Target, a Streptomyces protein annotated as containing a resolvase/invertase-type recombinase catalytic domain: MNDSLWGRLSAEGQQEVDRLIAAGRNVQAILVMRECATGLKPGIHECVDLLDWRFIALRQASDER

Starting binder, a nanobody (VHH): QWQLVESGGGLVQAGGSLRLSCTASGFTDIPTFMGWYRQTAGNEREWVALIGNDGDTHYADSVKGRFTISRDNAKNTVYLQMNSLKPEDTAVYYCTAWVGIRDVGTRATYWGQGTPVTVSS

Computed backbone of the complex, before any changes:
Amino acid sequence: MNDSLWGRLSAEGQQEVDRLIAAGRNVQAILVMRECATGLKPGIHECVDLLDWRFIALRQASDER
Amino acid sequence: QWQLVESGGGLVQAGGSLRLSCTASGFTDIPTFMGWYRQTAGNEREWVALIGNDGDTHYADSVKGRFTISRDNAKNTVYLQMNSLKPEDTAVYYCTAWVGIRDVGTRATYWGQGTPVTVSS
């Protein structure tokens, strides 16, 4: 079970992060992570790592079309 | 080929102001976002400010209200306006850029060499 930053977001938070990344609103996606994750507020590098992973996942889904 | 060129560091009295610049060159696209970190002797780099290619900004609590990050996308240049400087702002300031859309499994974060800022009391 992944207890990383992604798992600390609600389903709605996860959807909002992905929507913002797809829209190119990367700083806003980081703000959602920092403001909405449960537990300790995540650091910037942690948020950037998650952003990178989600960006790759979203790009792969787009390429499959 | 990819370069971040920093300028604007120096010595300033407490309460003073300083403007840092960072120009990204050799890039084919505007970086996804750019930002600033700082490092004091014996400590890890501390995040300071972040700006996206669409102009969204985010600041560390310790600098909010005193520092302003801005961006000129036509010049691929980011500025950090530092006002009301305090001795605890003394550090080497590093520009960073998150460049492009990464290939699968690749992370492309770039750092400048740093520009020292000294705030005397």
């Amino acid at each position: 079970m992944n207890d990383s930053l992604w798992g600390r977001l609600s389903a709605e938070g996860q959807q909002e992060v992905d929507r913002l990344i797809a829209a190119g609103r990367n700083v806003q996606a980081i703000l959602v992570m920092r403001e909405c994750a449960t537990g300790l507020k995540p650091g910037i590098h942690e948020c950037v790592d998650l952003l990178d992973w989600r960006f790759i996942a979203l790009r792969q889904a787009s390429d499959e079309r | 080929q990819w370069q971040l060129v920093e300028s604007g560091g120096g010595l300033v009295q407490a309460g003073g102001s300083l403007r840092l610049s960072c120009t990204a060159s050799g890039f084919t696209d505007i970086p996804t976002f750019m930002g600033w970190y700082r490092q004091t002797a014996g400590n890890e780099r501390e995040w300071v400010a972040l700006i996206g290619n669409d102009g969204d900004t985010h600041y560390a609590d310790s600098v909010k209200g005193r520092f302003t990050i801005s961006r000129d996308n036509a010049k691929n240049t980011v500025y950090l306006q530092m006002n009301s400087l305090k001795p605890e702002d003394t550090a080497v300031y590093y520009c960073t850029a998150w460049v492009g859309i990464r290939d699968v499994g690749t992370r492309a974060t770039y750092w400048g060499q740093g520009t020292p800022v000294t705030v005397s009391s």

The site was mostly helical. On the target, V27, I30, L31, I44, V48 and L51 offered hydrophobic surface, accompanied by the charged R25, R34, E35, K41, D52 and R59. Numbering runs sequentially along each chain and follows no antibody scheme.

The starting nanobody met the hydrophobic residues with F33 in CDR1, W47 in the framework, and L50 and H58 in CDR2. Its D54 and D56 formed salt bridges with target R25, and its CDR3 residue R102 made a backbone hydrogen bond to target R59. Every structure here was predicted, and effects on binding were read from the computed scores of those interfaces rather than measured. Each round mutated the best design so far, called the template.

## Round 1: H58→Y and R107→H

In CDR2, H58→Y replaced a histidine that lay against target L31 and hydrogen-bonded to R34. In CDR3, R107→H replaced an arginine that only grazed target D49 and D52. The pair was predicted to strengthen binding greatly, and the variant became the template.

Y58 spread across target I30, L31, R34 and E35, hydrogen-bonding to the last two. H107 rested on target V48 and bonded to D52 through both backbone and side chain. Elsewhere, binder D61 gained a salt bridge with target K41, while binder R102 lost its bond. Both new residues plausibly helped by combining packing with polar contacts, but their shares could not be separated.

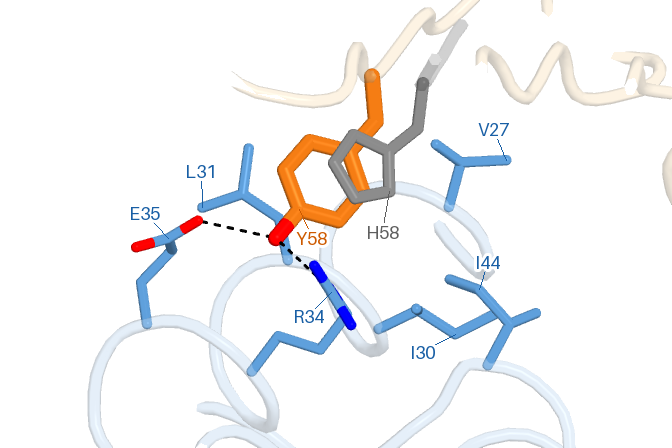
H58→Y, with the old side chain in gray, the new one in orange, and target residues including I30, L31, R34 and E35 in blue. The close-ups each come from a single predicted structure, whose polar contacts are dashed; the text counts only contacts that most of the models share.

## Round 2: F33→T and Y58→S

F33→T removed the CDR1 ring that covered target N26, I30, V48 and L51, and Y58→S removed the ring spanning target I30, L31, R34 and E35. By the score, the variant was far inferior and was dropped.

No reliable pose emerged. Small hydroxyl side chains probably could not cover the hydrophobic surface that the rings had buried, though either mutation might have dominated.

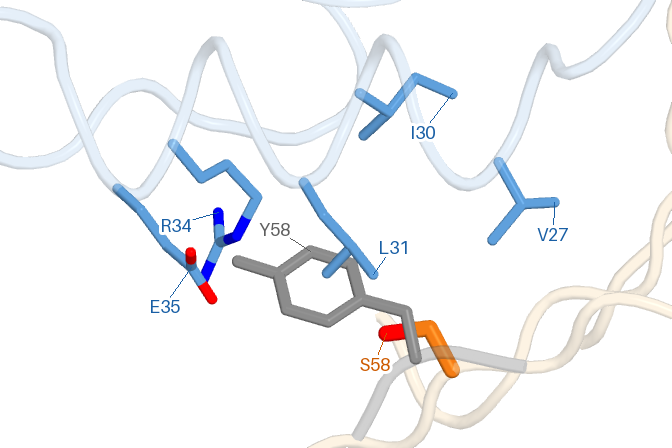
Y58→S beside target V27, I30, L31, R34 and E35.

## Round 3: Y58→Q

Y58→Q changed only the tyrosine that lay on target I30 and L31 and hydrogen-bonded to R34 and E35. This was predicted to destabilize the complex severely, so Y58 stayed.

Q58 touched target V27 and L31 but made neither hydrogen bond, and the salt bridge from binder D61 to target K41 disappeared. Glutamine can donate and accept hydrogen bonds, so polarity alone seemed insufficient. The position apparently favored a broad, rigid ring carrying a hydroxyl at its tip.

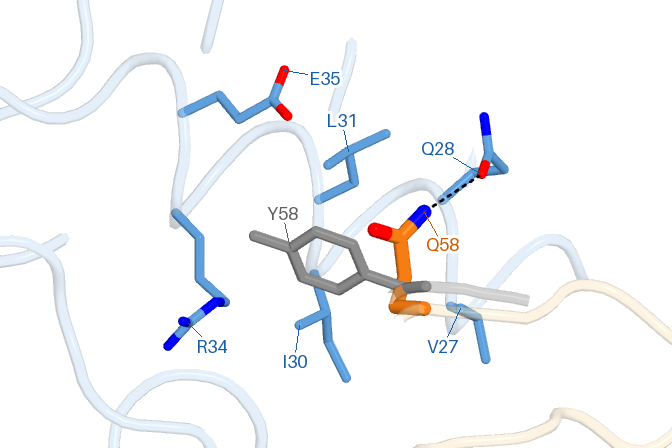
Y58→Q with target V27, Q28, I30, L31, R34 and E35.

## Round 4: G52→A and G105→S

G52→A enlarged a CDR2 glycine that brushed target V27, and G105→S enlarged a CDR3 glycine in faint contact with target D52, F55 and I56. Predicted binding weakened sharply, and the template was kept.

The variant could not be placed with confidence. Glycine fits tight spaces and allows unusual backbone angles, so even a small addition may have crowded the interface or reshaped a loop.

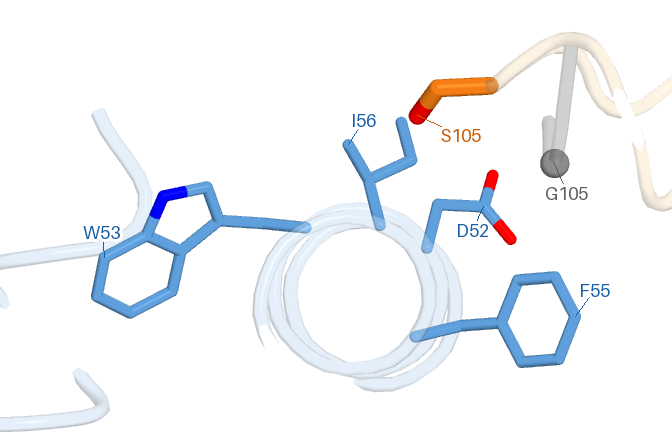
G105→S near target D52, W53, F55 and I56, with the variant laid onto the template's pose.

## Round 5: G52→H and H107→V

G52→H put a ring where glycine had skimmed target V27, while H107→V replaced the histidine that touched target V48 and bonded to D52. The result scored as far inferior and was set aside.

With no trustworthy pose, the cause remained uncertain. Valine cannot make a side-chain hydrogen bond, and histidine may have been too large for position 52. Rounds 4 and 5 together suggested a need for G52, although neither isolated it.

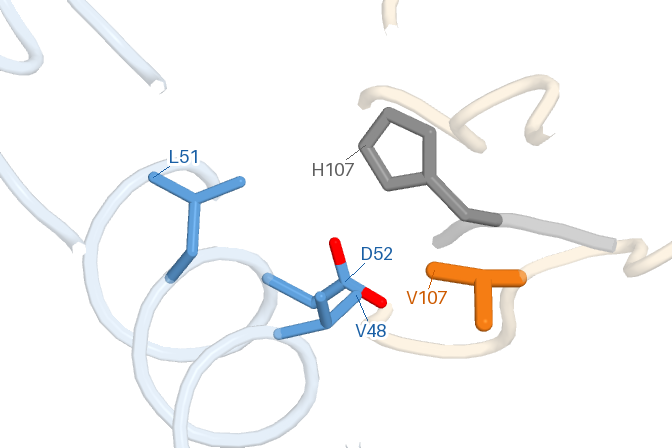
H107→V near target V48, L51 and D52, with the variant superimposed on the template's pose.

## Round 6: W98→I and G105→F

Within CDR3, W98→I shrank a residue resting on target I44 and V48, and G105→F added a ring where glycine had hardly reached target D52, F55 and I56. Predicted binding was essentially unchanged, and neither mutation was carried forward.

I98 retained only target V48, whereas F105 lay against target D49, D52, W53 and I56. Binder I101 also gained packing, but H107 lost its side-chain bond to target D52. Gains and losses may have cancelled. Position 105 evidently could accept bulk, which cast further suspicion on G52→A in round 4.

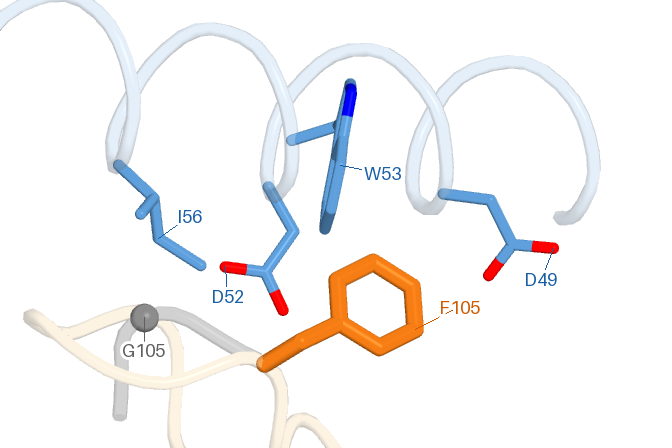
G105→F with target D49, D52, W53 and I56, the old binder laid onto the new pose.

## Round 7: L50→W and G105→R

L50→W enlarged a CDR2 leucine seated on target V27 and I30, and G105→R placed a positive charge at the glycine bordering target D52, F55 and I56. Together they were predicted to destabilize the complex greatly, and both were discarded.

The prediction gave no dependable arrangement. Since position 105 had accommodated phenylalanine, crowding by W50 was a reasonable suspect, but arginine could also have been responsible.

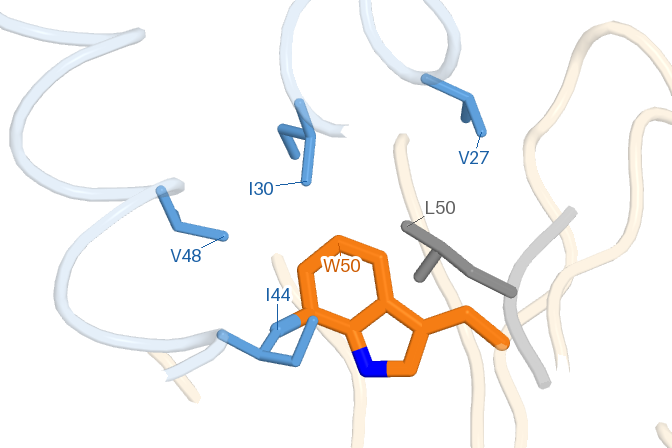
L50→W among target V27, I30, I44 and V48.

## Round 8: F33→N and Y58→N

F33→N and Y58→N substituted short amides for the rings that covered target N26, I30, V48 and L51 and target I30, L31, R34 and E35, respectively. The template remained far superior by the score.

As in round 2, the binder found no convincing pose. Asparagine probably lacked the reach and nonpolar area needed at one or both positions.

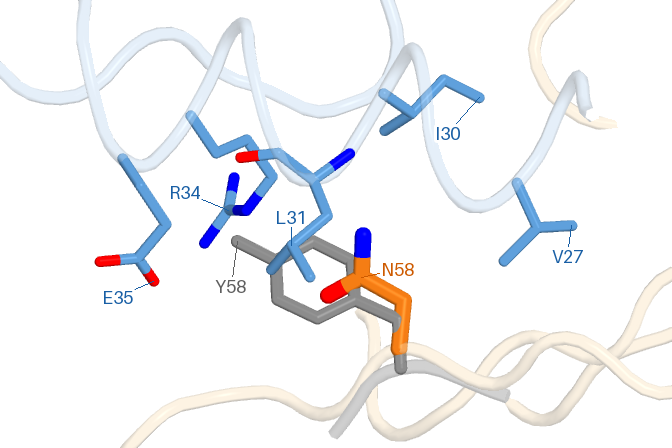
Y58→N alongside target V27, I30, L31, R34 and E35.

## Round 9: F33→S and D56→E

F33→S took the ring off target N26, I30, V48 and L51. D56→E lengthened a CDR2 acid that paired with target R25 and touched V27. A large weakening of binding was predicted, so the template stood.

S33 had no persistent contact. E56 preserved the aspartate's contacts and added a hydrogen bond to the backbone of target Q28, although binder D54 lost its salt bridge. Loss of the ring seemed the likelier cause, without the glutamate being cleared.

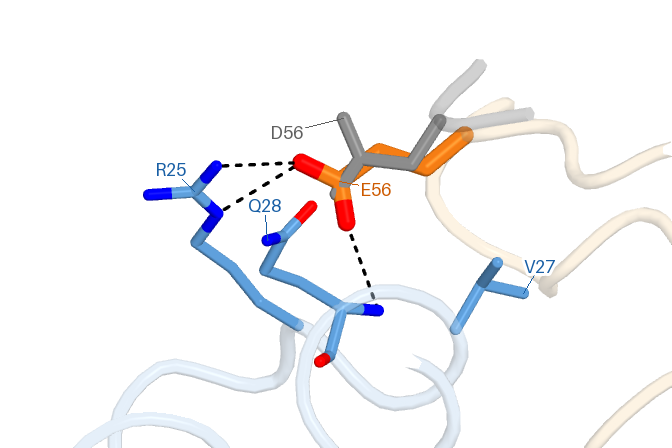
D56→E with target R25, V27 and Q28.

## Round 10: H107→T

H107→T altered the CDR3 residue that sat on target V48 and bonded to D52 through backbone and side chain. The mutation was predicted to stabilize the complex and entered the template.

T107 kept the same contacts. Binder R102 recovered its backbone bond to target R59, while binder T106 stopped touching target D52. Threonine may have supplied the same chemistry more compactly, with a hydroxyl for the acid and a methyl for packing, letting the loop settle.

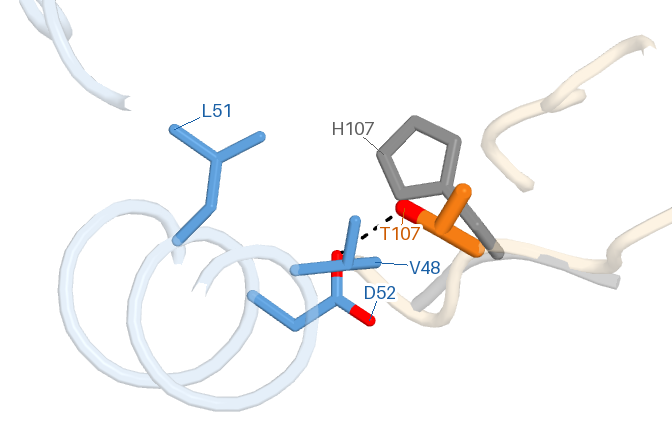
H107→T beside target V48, L51 and D52.

## Round 11: T109→D

T109→D introduced an acid at a CDR3 position with no lasting target contact. The variant was inferior by the score and was not adopted.

D109 likewise stayed clear of the target, and the only new contact was between binder D56 and target Q28. The contacts did not explain the decline.

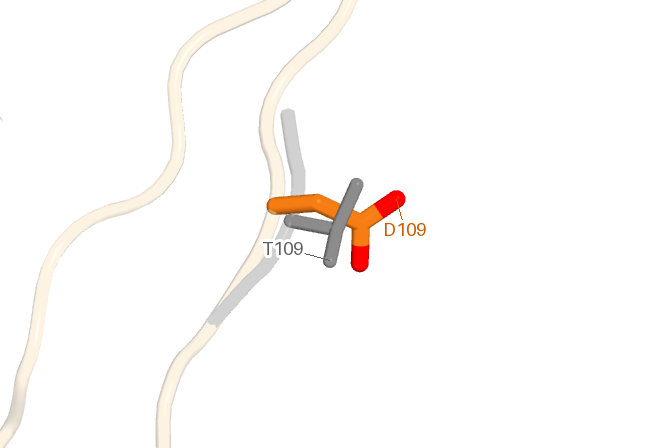
T109→D, with no target residue close enough to be drawn.

## Round 12: Y58→W and R102→Q

Y58→W enlarged the ring lying across target I30, L31, R34 and E35, and R102→Q replaced the CDR3 residue whose backbone bonded to target R59. Binding was predicted to weaken drastically, leaving the template in place.

The modelled pose was too uncertain to interpret. Tryptophan is bulkier than tyrosine and lacks its hydroxyl, so aromatic character alone may not have sufficed. An effect of R102→Q could not be excluded.

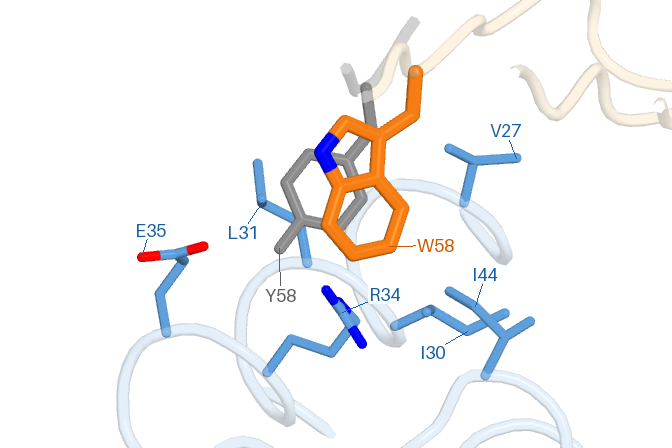
Y58→W with target V27, I30, L31, R34, E35 and I44.

## Round 13: V104→T

V104→T exchanged a methyl for a hydroxyl on a CDR3 residue that did not consistently meet the target. The score hardly moved, and the template kept its valine.

T104 just brushed target I56. Target R59 gained a salt bridge with binder D103 and lost its bond to binder R102, possibly an even trade at the interface's edge.

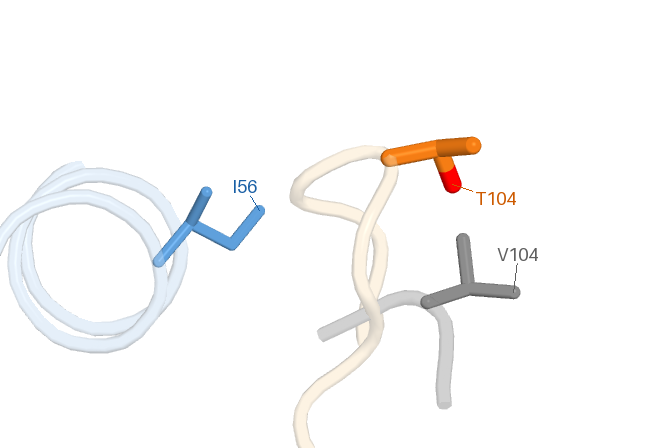
V104→T near target I56, with the old binder laid onto the new pose.

## Round 14: F33→I and T107→A

F33→I replaced the ring, which in this template touched target N26, V27, I30, V48 and L51. T107→A trimmed the residue that engaged target V48 and D52. The pair was predicted to destabilize the complex and was left behind.

I33 reached only target N26 and V27, and A107 made just glancing contact with target D52. Isoleucine was hydrophobic but seemingly too short, while alanine had no hydroxyl to offer. Either loss could have accounted for the result.

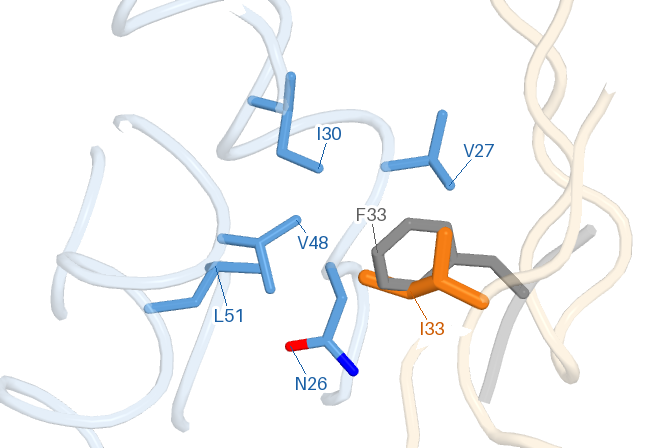
F33→I among target N26, V27, I30, V48 and L51.

## Round 15: T32→Q and D103→Q

T32→Q changed a CDR1 residue leaning on target N26, and D103→Q neutralized a CDR3 acid that scarcely reached target R59. The predicted stability of the complex stayed about level, and the template was retained.

Q32 only grazed target N26, and Q103 held no regular contact. These peripheral interactions appeared to contribute little.

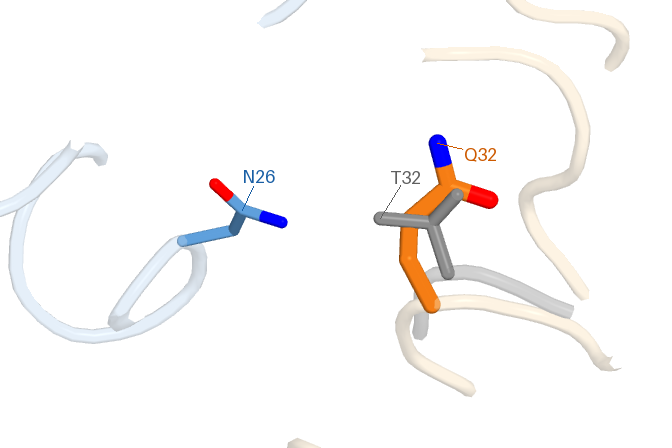
T32→Q next to target N26.

## Round 16: A108→K and T109→D

A108→K and T109→D placed opposite charges at adjacent CDR3 positions, neither of which had sustained contact with the target. This variant was superior by the score and became the template.

Neither new residue engaged the target, and the only added contact, binder L50 against target I44, offered little explanation. Because T109→D alone had been unfavorable, the gain seemed to depend on lysine, either by itself or with its neighbor. Charge balance or loop shape might have been involved, but A108→K was never tested alone.

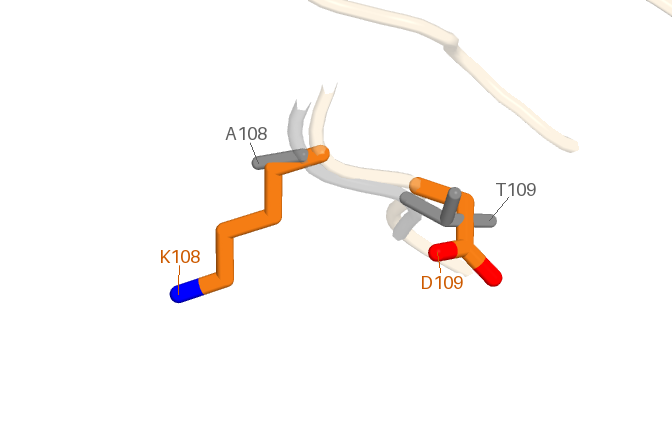
A108→K and T109→D, with no target residue near enough to be drawn.

## The resulting design and the target's preferences

The best design overall came from round 16: QWQLVESGGGLVQAGGSLRLSCTASGFTDIPTFMGWYRQTAGNEREWVALIGNDGDTYYADSVKGRFTISRDNAKNTVYLQMNSLKPEDTAVYYCTAWVGIRDVGTTKDYWGQGTPVTVSS

It carried H58→Y, R107→T, A108→K and T109→D relative to the start. It was far superior to that design by the score, and its interface was predicted with confidence.

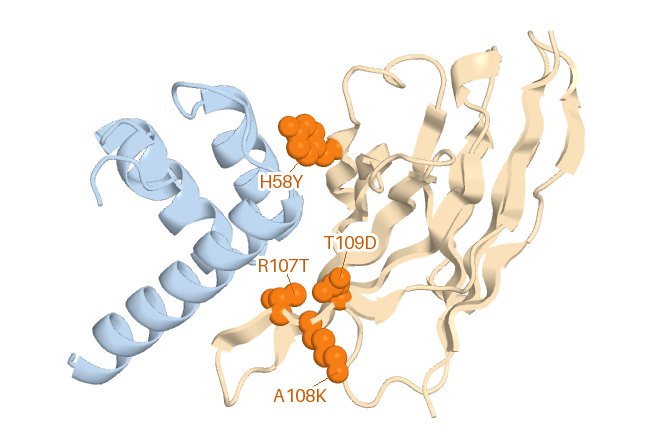
The whole final complex, with the target in pale blue, the binder in pale orange, and side chains differing from the start as orange spheres.

The predictions favored a binder that covered the target's hydrophobic helical surface while pairing with the nearby charges. The clearest preference was tyrosine at binder position 58, packing against target I30 and L31 and hydrogen-bonding to R34 and E35. At binder position 107, a compact threonine suited target V48 and D52. Binder F33, W47, L50 and W98 covered target V27, I30, I44 and V48, while binder D56 and D61 supplied acids for target R25 and K41. Binder positions 32, 103 and 104 appeared tolerant, and D109 was favored only alongside K108.

The predictions argued against glutamine at binder position 58. On the less direct evidence of paired mutations, they also disfavored other replacements for Y58, smaller side chains at 33, anything larger than glycine at 52, tryptophan at 50, and side chains unable to hydrogen-bond at 107.